The target was the molybdopterin synthase sulfur carrier subunit from Planctomycetota, possibly just one domain of the full protein.

Target sequence: MQDNAMQIDPTPLARGNATLRISLFAGMADLAGCRAVEIEWAGGSVALLRSSLAAALPAIEPLLGRSAVAVGGVYATNEATVPCDAEVAIIPPVSGG

The binder was an antibody Fv, numbered here sequentially along each chain.

Starting design: VH: QVQLQQSGPELEKPGASVKISCKASGYDITDQPMNWVKQSHGKSLEWIGLIILGYDIISYNQKFRGKATLTVDKSSSTAYMDLLSLTSEDSAVYFCARRDLFDLERDYWGSGTPVTVSS VL: DIELTQSPAIMSASPGEKVTMTCSASSSSDIVHWYQQKSGTSPKRWIYDVSNLASGVPGRFSGSGSGNSYSLTISSVEAEDDATYYCQQIDNGLATFGSGTKVEIK

Structure prediction before any mutation:
């Protein structure tokens, strides 16, 4: 378990006090000034993840609504669930030019 | 190809203002970061700020807040930087530089606009 | 406020020599780029994200580092490498350029 020491409570596997590490790719990292950020994450939707990221990294907040989110290496919709132990990446929006 | 064409040299008196232009071609100017950089004669580069108009992002180096104002006009595909209340310390070459949100190796610079503030 | 100090400020080298320059930062952000500027020209992004060479950059260049210290190395300098090299660090949306290292090739 990368984010937390082993839990000793016999509760459902989705429950945790995990710190989720979120990777920022390309220009997202440039604007944020970091390659990754850690947030407290007990699970939730991709939509909730974007809100949590906006609070943690206000410099990229205007980009987050149009950025792609990958969970476990697969692009996810806003309704998809992000487990507390997920691998998460944020990819900047693609546009012309 | 992406090209940036900057306005020509400026000679100004202290206390004046100047507006420098950077006309972009080859992409939608609102979609990518436009940076501005100052280089005083024979000295290092200083980052002034960036604007990504399509995302309502404007970010300034605190040193230049109140000195520089960044804007973009989509209809003319032109970025502008206004320098206010000029002093001799503002004499420099000013570059516009377009970055790419997706491809970090892409890097496009204007040729620079010299500004000279005579006392 | 990020402080980025490059060392040395000026160096001379003969063709074929190995040169290394350093960039010392007050911030431990790992978002670091390098630029080459030849006299009378605009800067060019040379190395991005610490160690990736920009397109067209010769393989004799390399970048490395972590934390507060970053380096640019030219394994065997050539006459065309005569330029000033600037590091740039980005931390929380603030980009800062280093003081520069001027490389003079004899």
């Amino acid at each position: 378990m990368q984010d937390n020491a082993m839990q000793i409570d016999p509760t459902p596997l989705a429950r945790g006090n995990a710190t989720l590490r979120i990777s920022l790719f390309a220009g997202m990292a440039d604007l944020a000034g970091c390659r990754a950020v850690e947030i407290e994450w007990a699970g939730g939707s991709v939509a909730l993840l974007r809100s949590s990221l906006a609070a943690a990294l206000p410099a990229i907040e205007p980009l987050l609504g149009r950025s792609a989110v990958a969970v476990g290496g697969v692009y996810a919709t806003n309704e998809a669930t992000v487990p507390c132990d997920a691998e998460v990446a944020i990819i900047p929006p693609v546009s012309g030019g | 190809q992406v090209q940036l064409q900057q306005s020509g040299p400026e000679l100004e008196k202290p206390g004046a203002s100047v507006k420098i232009s950077c006309k972009a071609s080859g992409y939608d100017i609102t979609d990518q970061p436009m940076n501005w950089v100052k280089q005083s004669h024979g000295k290092s580069l200083e980052w002034i700020g960036l604007i990504i108009l399509g995302y309502d992002i404007i970010s300034y180096n605190q040193k230049f807040r109140g000195k520089a104002t960044l804007t973009v006009d989509k209809s003319s595909s032109t970025a502008y930087m206004d320098l206010l209340s000029l002093t001799s310390e503002d004499s420099a070459v000013y570059f516009c530089a377009r970055r790419d949100l997706f491809d970090l190796e892409r890097d496009y610079w204007g040729s620079g606009t010299p500004v000279t503030v005579s006392s | 406020d990020i402080e980025l100090t490059q060392s040395p400020a000026i160096m001379s080298a003969s063709p074929g020599e190995k040169v290394t320059m350093t960039c010392s930062a007050s911030s431990s952000s790992d978002i670091v780029h390098w630029y080459q500027q030849k006299s009378g020209t605009s800067p060019k992004r040379w190395i991005y994200d610490v160690s990736n060479l920009a397109s067209g950059v010769p393989g004799r260049f390399s970048g490395s580092g972590s934390g507060n210290s970053y380096s640019l190395t030219i394994s065997s300098v050539e006459a065309e490498d005569d330029a000033t090299y600037y590091c740039q660090q980005i931390d929380n949306g603030l980009a800062t350029f280093g003081s520069g290292t001027k490389v003079e090739i004899k």

The site on the target had three parts: a helix and its flanking loops from A26 to R35, a mostly nonpolar patch from L57 to R66, and the tail from P92 to G97. The light chain started against the first part, while the heavy chain reached all three. Every structure and binding outcome below was predicted by computer, not measured. Each mutant was built on, and compared with, the best design so far, the incumbent.

## Mutant 1: light 29, 31 and 49

The light S29→N/I31→W/D49→W substitutions were predicted to be roughly neutral for affinity. Light 29 lost its hydrogen bond to the target G33 backbone, and light W31 only grazed a surface that isoleucine had covered. Light D49 and D30 both lost their salt bridges to target R35. In exchange, light W49 lay against target A29, D30, C34 and R35, and heavy F102 touched more of the tail. New packing may have offset the losses, and the starting design stayed.

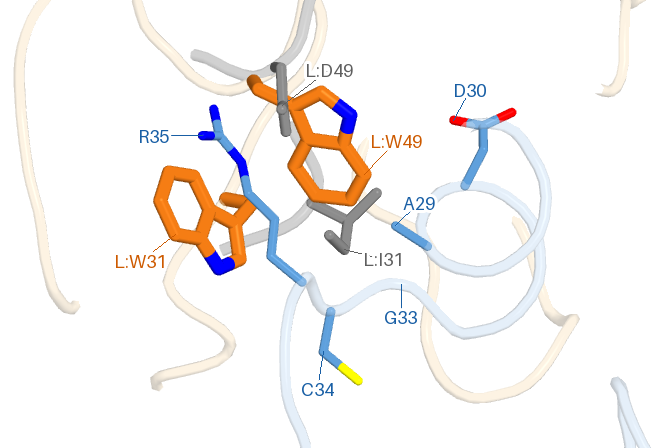
Light I31→W/D49→W near target A29, D30 and G33 to R35, with the old binder laid onto the new pose, old side chains gray, new ones orange and target residues blue. These views use one predicted model apiece and draw its polar contacts as dashes; some don't hold up in repeat predictions, and the text doesn't count them.

## Mutant 2: heavy 101

The way I read the prediction, heavy L101→V was a large loss for binding. Leucine in CDR-H3 had rested on target G27 and made a backbone-to-backbone hydrogen bond with it. The mutant could not be placed reliably on the target. Valine is shorter and branches next to the backbone, which may have disturbed that close approach.

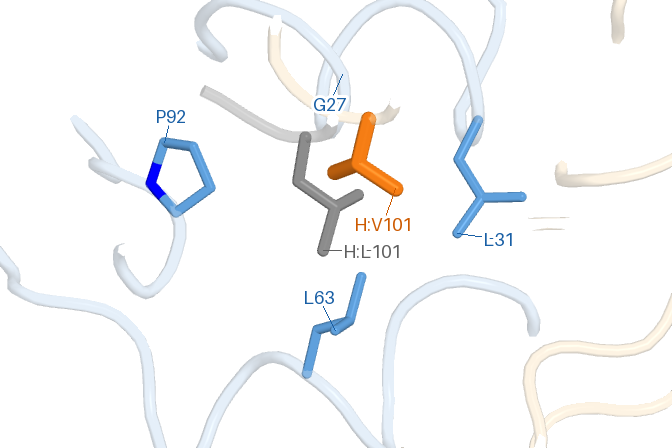
Heavy L101→V with target G27, L31, L63 and P92.

## Mutant 3: heavy 50 and 55, light 31

The computed outcome for heavy L50→F/heavy Y55→K/light I31→T, against the incumbent, was a large loss. Heavy L50 had touched target L31, heavy Y55 had covered target L63, R66 and P93, and light I31 had lain along the helix end. No trustworthy complex emerged. Lysine near target R66 could be repulsive and threonine offers less nonpolar surface, but no single substitution could be blamed.

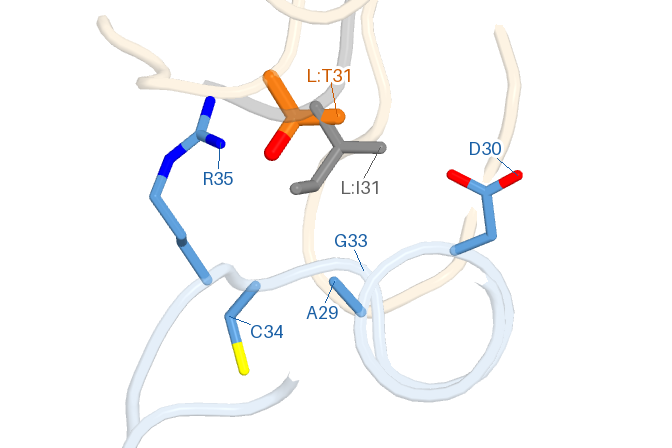
Light I31→T near target A29, D30 and G33 to R35, with the mutant laid onto the earlier design's pose.

## Mutant 4: light 49

In terms of predicted binding, light D49→E was an improvement over the incumbent. Both acids formed a salt bridge from CDR-L2 to target R35. Elsewhere, heavy Y55 picked up target P62, and light S29 lost its hydrogen bond. Glutamate's extra methylene may have let the charges pair more comfortably, though the contacts alone did not explain the gain. This mutant became the incumbent.

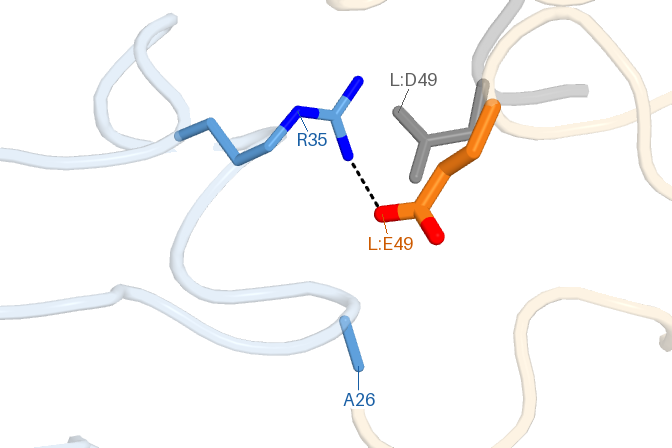
Light D49→E with target A26 and R35.

## Mutant 5: heavy 55

Heavy Y55→D came out as affinity-lowering in the model. The CDR-H2 tyrosine had spanned target P62, L63, R66 and P93, whereas aspartate made no lasting contact, even with the arginine. Heavy I57 also let go of target L63. Heavy L53 reached target P62 and heavy R99 paired with target D30, but these apparently could not replace the ring's packing.

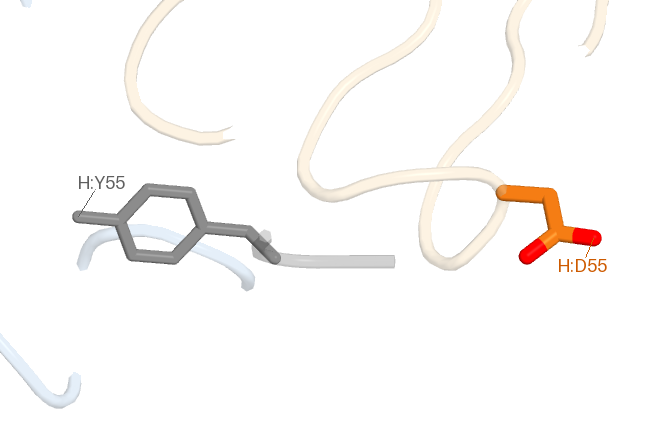
Heavy Y55→D, with the old binder laid onto the new pose and no target residue close enough to draw.

## Mutant 6: heavy 101 and 104, light 29

With heavy L101→I/heavy L104→F/light S29→A, the binder was expected to bind much less tightly. Heavy L101 had contacted target G27 and P92, heavy L104 had sat on target A26, and light S29 had only brushed target G33. The new binding mode was too uncertain to interpret. Isoleucine shares valine's early branching, which made heavy 101 a suspect, but the other substitutions could have contributed.

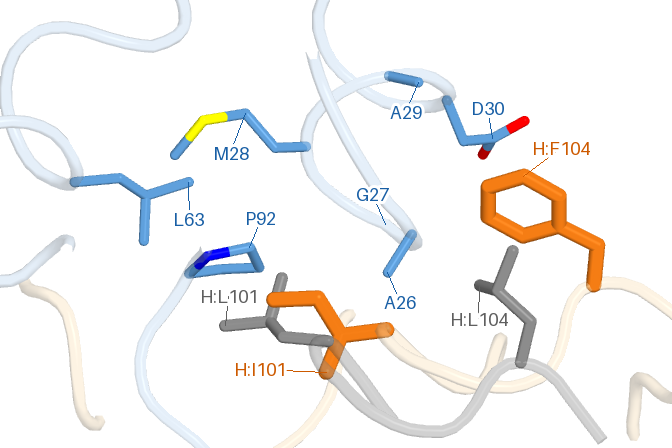
Heavy L101→I/L104→F with target A26 to D30, L63 and P92.

## Mutant 7: heavy 55

The heavy Y55→W substitution was predicted to reduce affinity sharply. It yielded no dependable pose to compare with tyrosine's fit against target P62, L63, R66 and P93. Aromatic character alone seemed insufficient, perhaps because the indole was too bulky for the space.

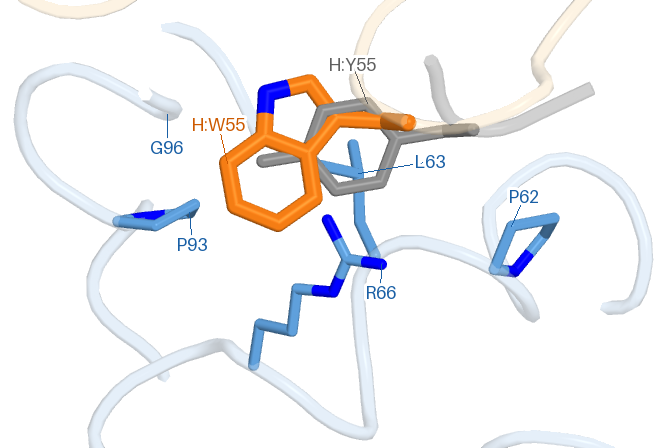
Heavy Y55→W with target P62, L63, R66, P93 and G96.

## Mutant 8: light 31, 91 and 93

As I saw the model, light I31→L/D91→K/G93→L was a gain for binding. In CDR-L3, glycine had only skimmed the target, but light L93 packed against target L31, A59 and I60 and made a backbone hydrogen bond with that L31. Light L31 gained target A29 and G33 while leaving R35, and light K91, like the aspartate before it, hardly touched anything.

Heavy R99 also formed a salt bridge with target D30, while heavy L50 and I52 came off target L31. Filling the nonpolar patch from light 93 was a plausible cause, though it was not isolated. All three substitutions were carried forward.

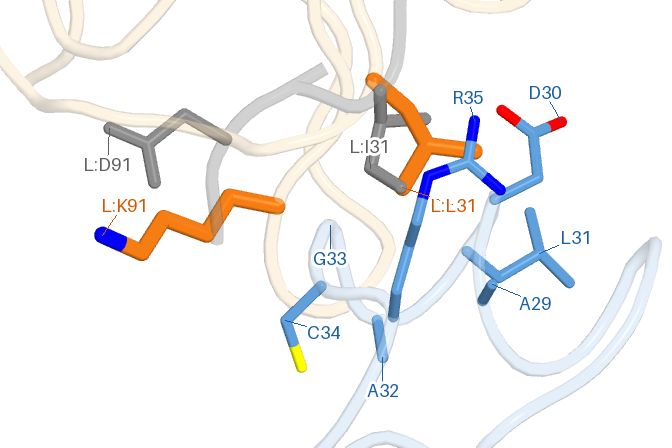
Light I31→L/D91→K with target A29 to R35.

## Mutant 9: heavy 103, light 31 and 93

Relative to the incumbent, the predicted outcome for heavy D103→N/light L31→R/light L93→I was a large loss. Heavy D103 had made no stable contact, while both light leucines had been well packed. The model could not settle on a complex. Arginine might have been repelled by target R35, or isoleucine might have fitted poorly against target L31, but the effects could not be separated.

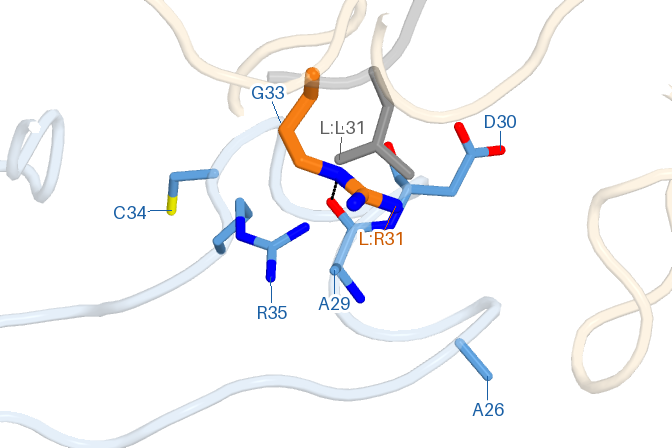
Light L31→R with target A26, A29, D30 and G33 to R35.

## Mutant 10: heavy 102

For computed binding, heavy F102→N was a step up from the incumbent. Phenylalanine had leaned on target P92, V94 and S95. Asparagine traded that packing for a hydrogen bond to the target P93 backbone. A tail rich in proline and glycine leaves backbone carbonyls available, so a small polar partner may have suited it better than a ring. This became the new incumbent.

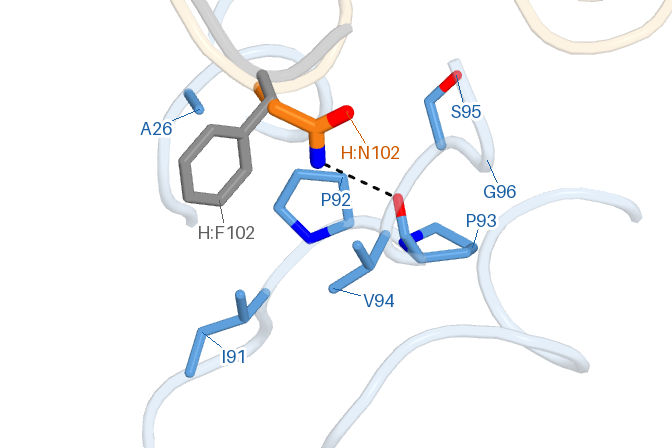
Heavy F102→N with target A26 and I91 to G96.

## Mutant 11: light 31

Light L31→D was modelled as strongly affinity-lowering. The CDR-L1 leucine had covered target A29, D30, G33 and C34, and without it no convincing pose was found. Aspartate probably removed useful nonpolar surface while putting a negative charge beside target D30.

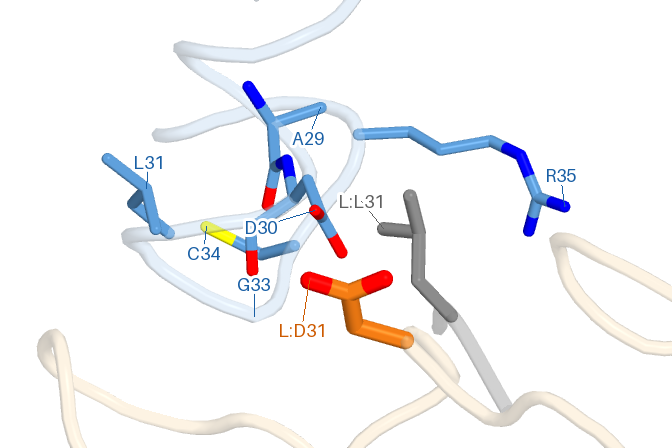
Light L31→D near target A29 to L31 and G33 to R35, with the mutant laid onto the earlier design's pose.

## Mutant 12: heavy 28, 31 and 57

With heavy D28→H/D31→L/I57→V, the binder was expected to bind less tightly. Heavy H28 gained packing on target G96, while heavy 31 remained marginal. The shorter heavy V57 kept target P62 but lost L63, and heavy Y55 slipped off P62. Thinner coverage of that helix was a likely cause, although the CDR-H1 changes could not be ruled out.

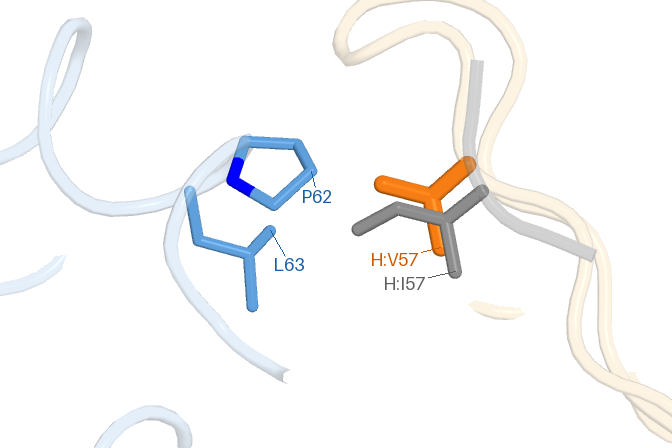
Heavy I57→V with target P62 and L63.

## Mutant 13: light 31

The light L31→I substitution, a reversion, was predicted to leave affinity about the same. Isoleucine kept target A29 and touched R35 in place of D30, G33 and C34, while heavy L101 lost target L31. Either isomer seemed to serve, which hinted that mutant 8 owed its gain to light 91 or 93. The incumbent kept leucine.

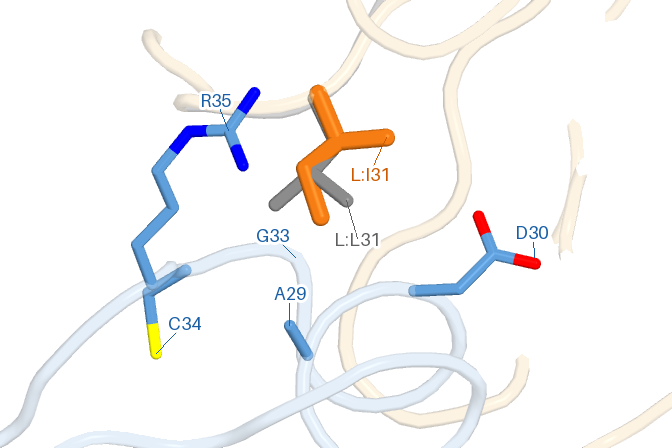
Light L31→I with target A29, D30 and G33 to R35.

## Mutant 14: heavy 31 and 55, light 29

By my reading of the prediction, heavy D31→P/heavy Y55→L/light S29→W was a large loss for binding. Heavy L55 held target L63 and R66 but not P62 or P93, and heavy P31 lost touch with the tail. Light W29 added packing on target G33, C34 and L57. However, heavy N102 lost its hydrogen bond to the tail, and light D30 lost contacts with target R35. The new contacts apparently could not make up for these combined losses.

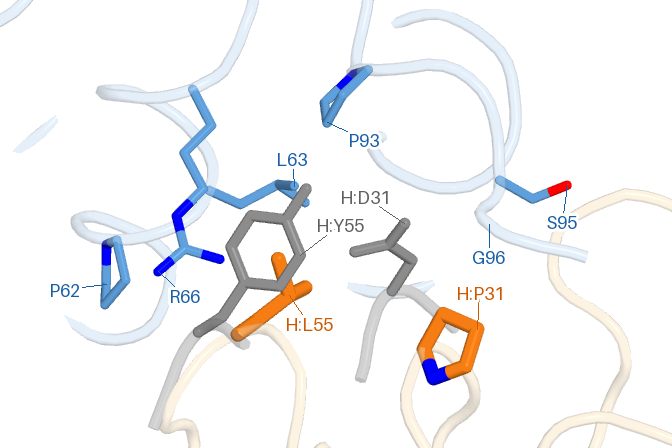
Heavy Y55→L/D31→P with target P62, L63, R66, P93, S95 and G96.

## Mutant 15: heavy 104

Compared with the incumbent, the modelled outcome for heavy L104→G was a loss. Leucine had packed against target A26 and D30, whereas glycine held no contact, and heavy L101 also came away from target L31. Removing the side chain probably cost direct packing and may have loosened CDR-H3.

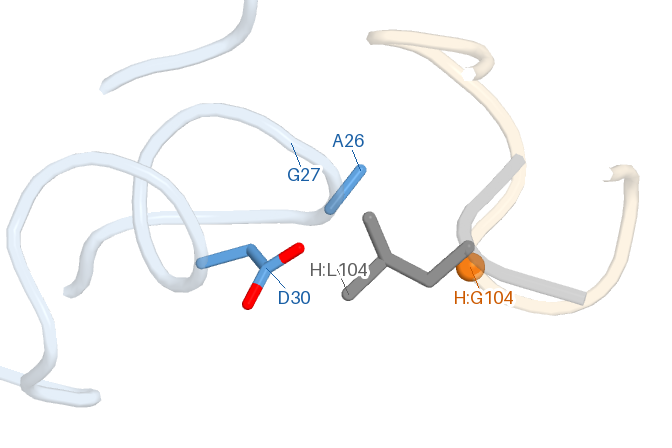
Heavy L104→G with target A26, G27 and D30.

## Mutant 16: light 93

In terms of expected binding, light L93→F was a step backward. Phenylalanine kept the backbone hydrogen bond and the packing on target L31, A59 and I60, and even reached L63. Heavy L101, however, lost target L31. That also happened in the neutral mutant 13, so the contacts did not fully explain the result. The ring may have crowded the patch.

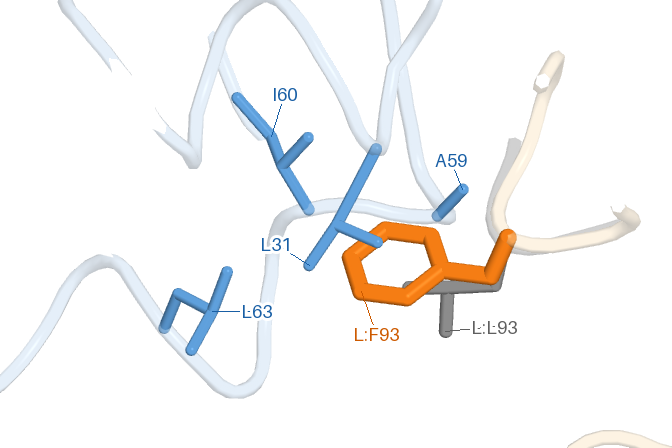
Light L93→F with target L31, A59, I60 and L63.

## The resulting design

The overall best was mutant 10, carrying heavy F102→N and light I31→L/D49→E/D91→K/G93→L. It had a confidently modelled interface and was predicted to bind far better than the starting design.

Final design: VH: QVQLQQSGPELEKPGASVKISCKASGYDITDQPMNWVKQSHGKSLEWIGLIILGYDIISYNQKFRGKATLTVDKSSSTAYMDLLSLTSEDSAVYFCARRDLNDLERDYWGSGTPVTVSS VL: DIELTQSPAIMSASPGEKVTMTCSASSSSDLVHWYQQKSGTSPKRWIYEVSNLASGVPGRFSGSGSGNSYSLTISSVEAEDDATYYCQQIKNLLATFGSGTKVEIK

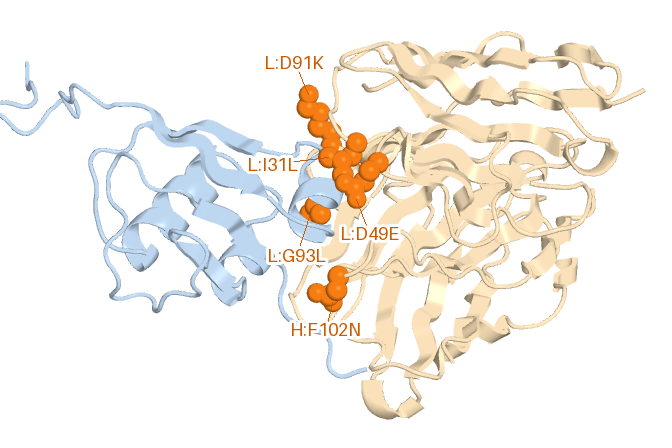
The whole final complex, with the target pale blue, the binder pale orange and side chains that differ from the start as orange spheres.

## What this target wanted

The predictions favored medium aliphatic side chains around the target's A26 to C34 segment: leucine at heavy 101 and 104, and leucine or isoleucine at light 31. Leucine at light 93 linked target L31 to A59 and I60. Against the target's P62 to R66 helix, tyrosine at heavy 55 beat both replacements tested alone, with heavy I57 packing alongside.

The favored polar partners were glutamate at light 49 for target R35 and asparagine at heavy 102 for the tail backbone. Heavy R99 and light H33 engaged target D30 in the final model, though neither was varied.

The predictions argued against aspartate at light 31 or heavy 55, shrinking heavy 101 or 104, and enlarging heavy 55 to tryptophan or light 93 to phenylalanine. On this site, they favored a side chain that fitted over one that simply touched more of the target.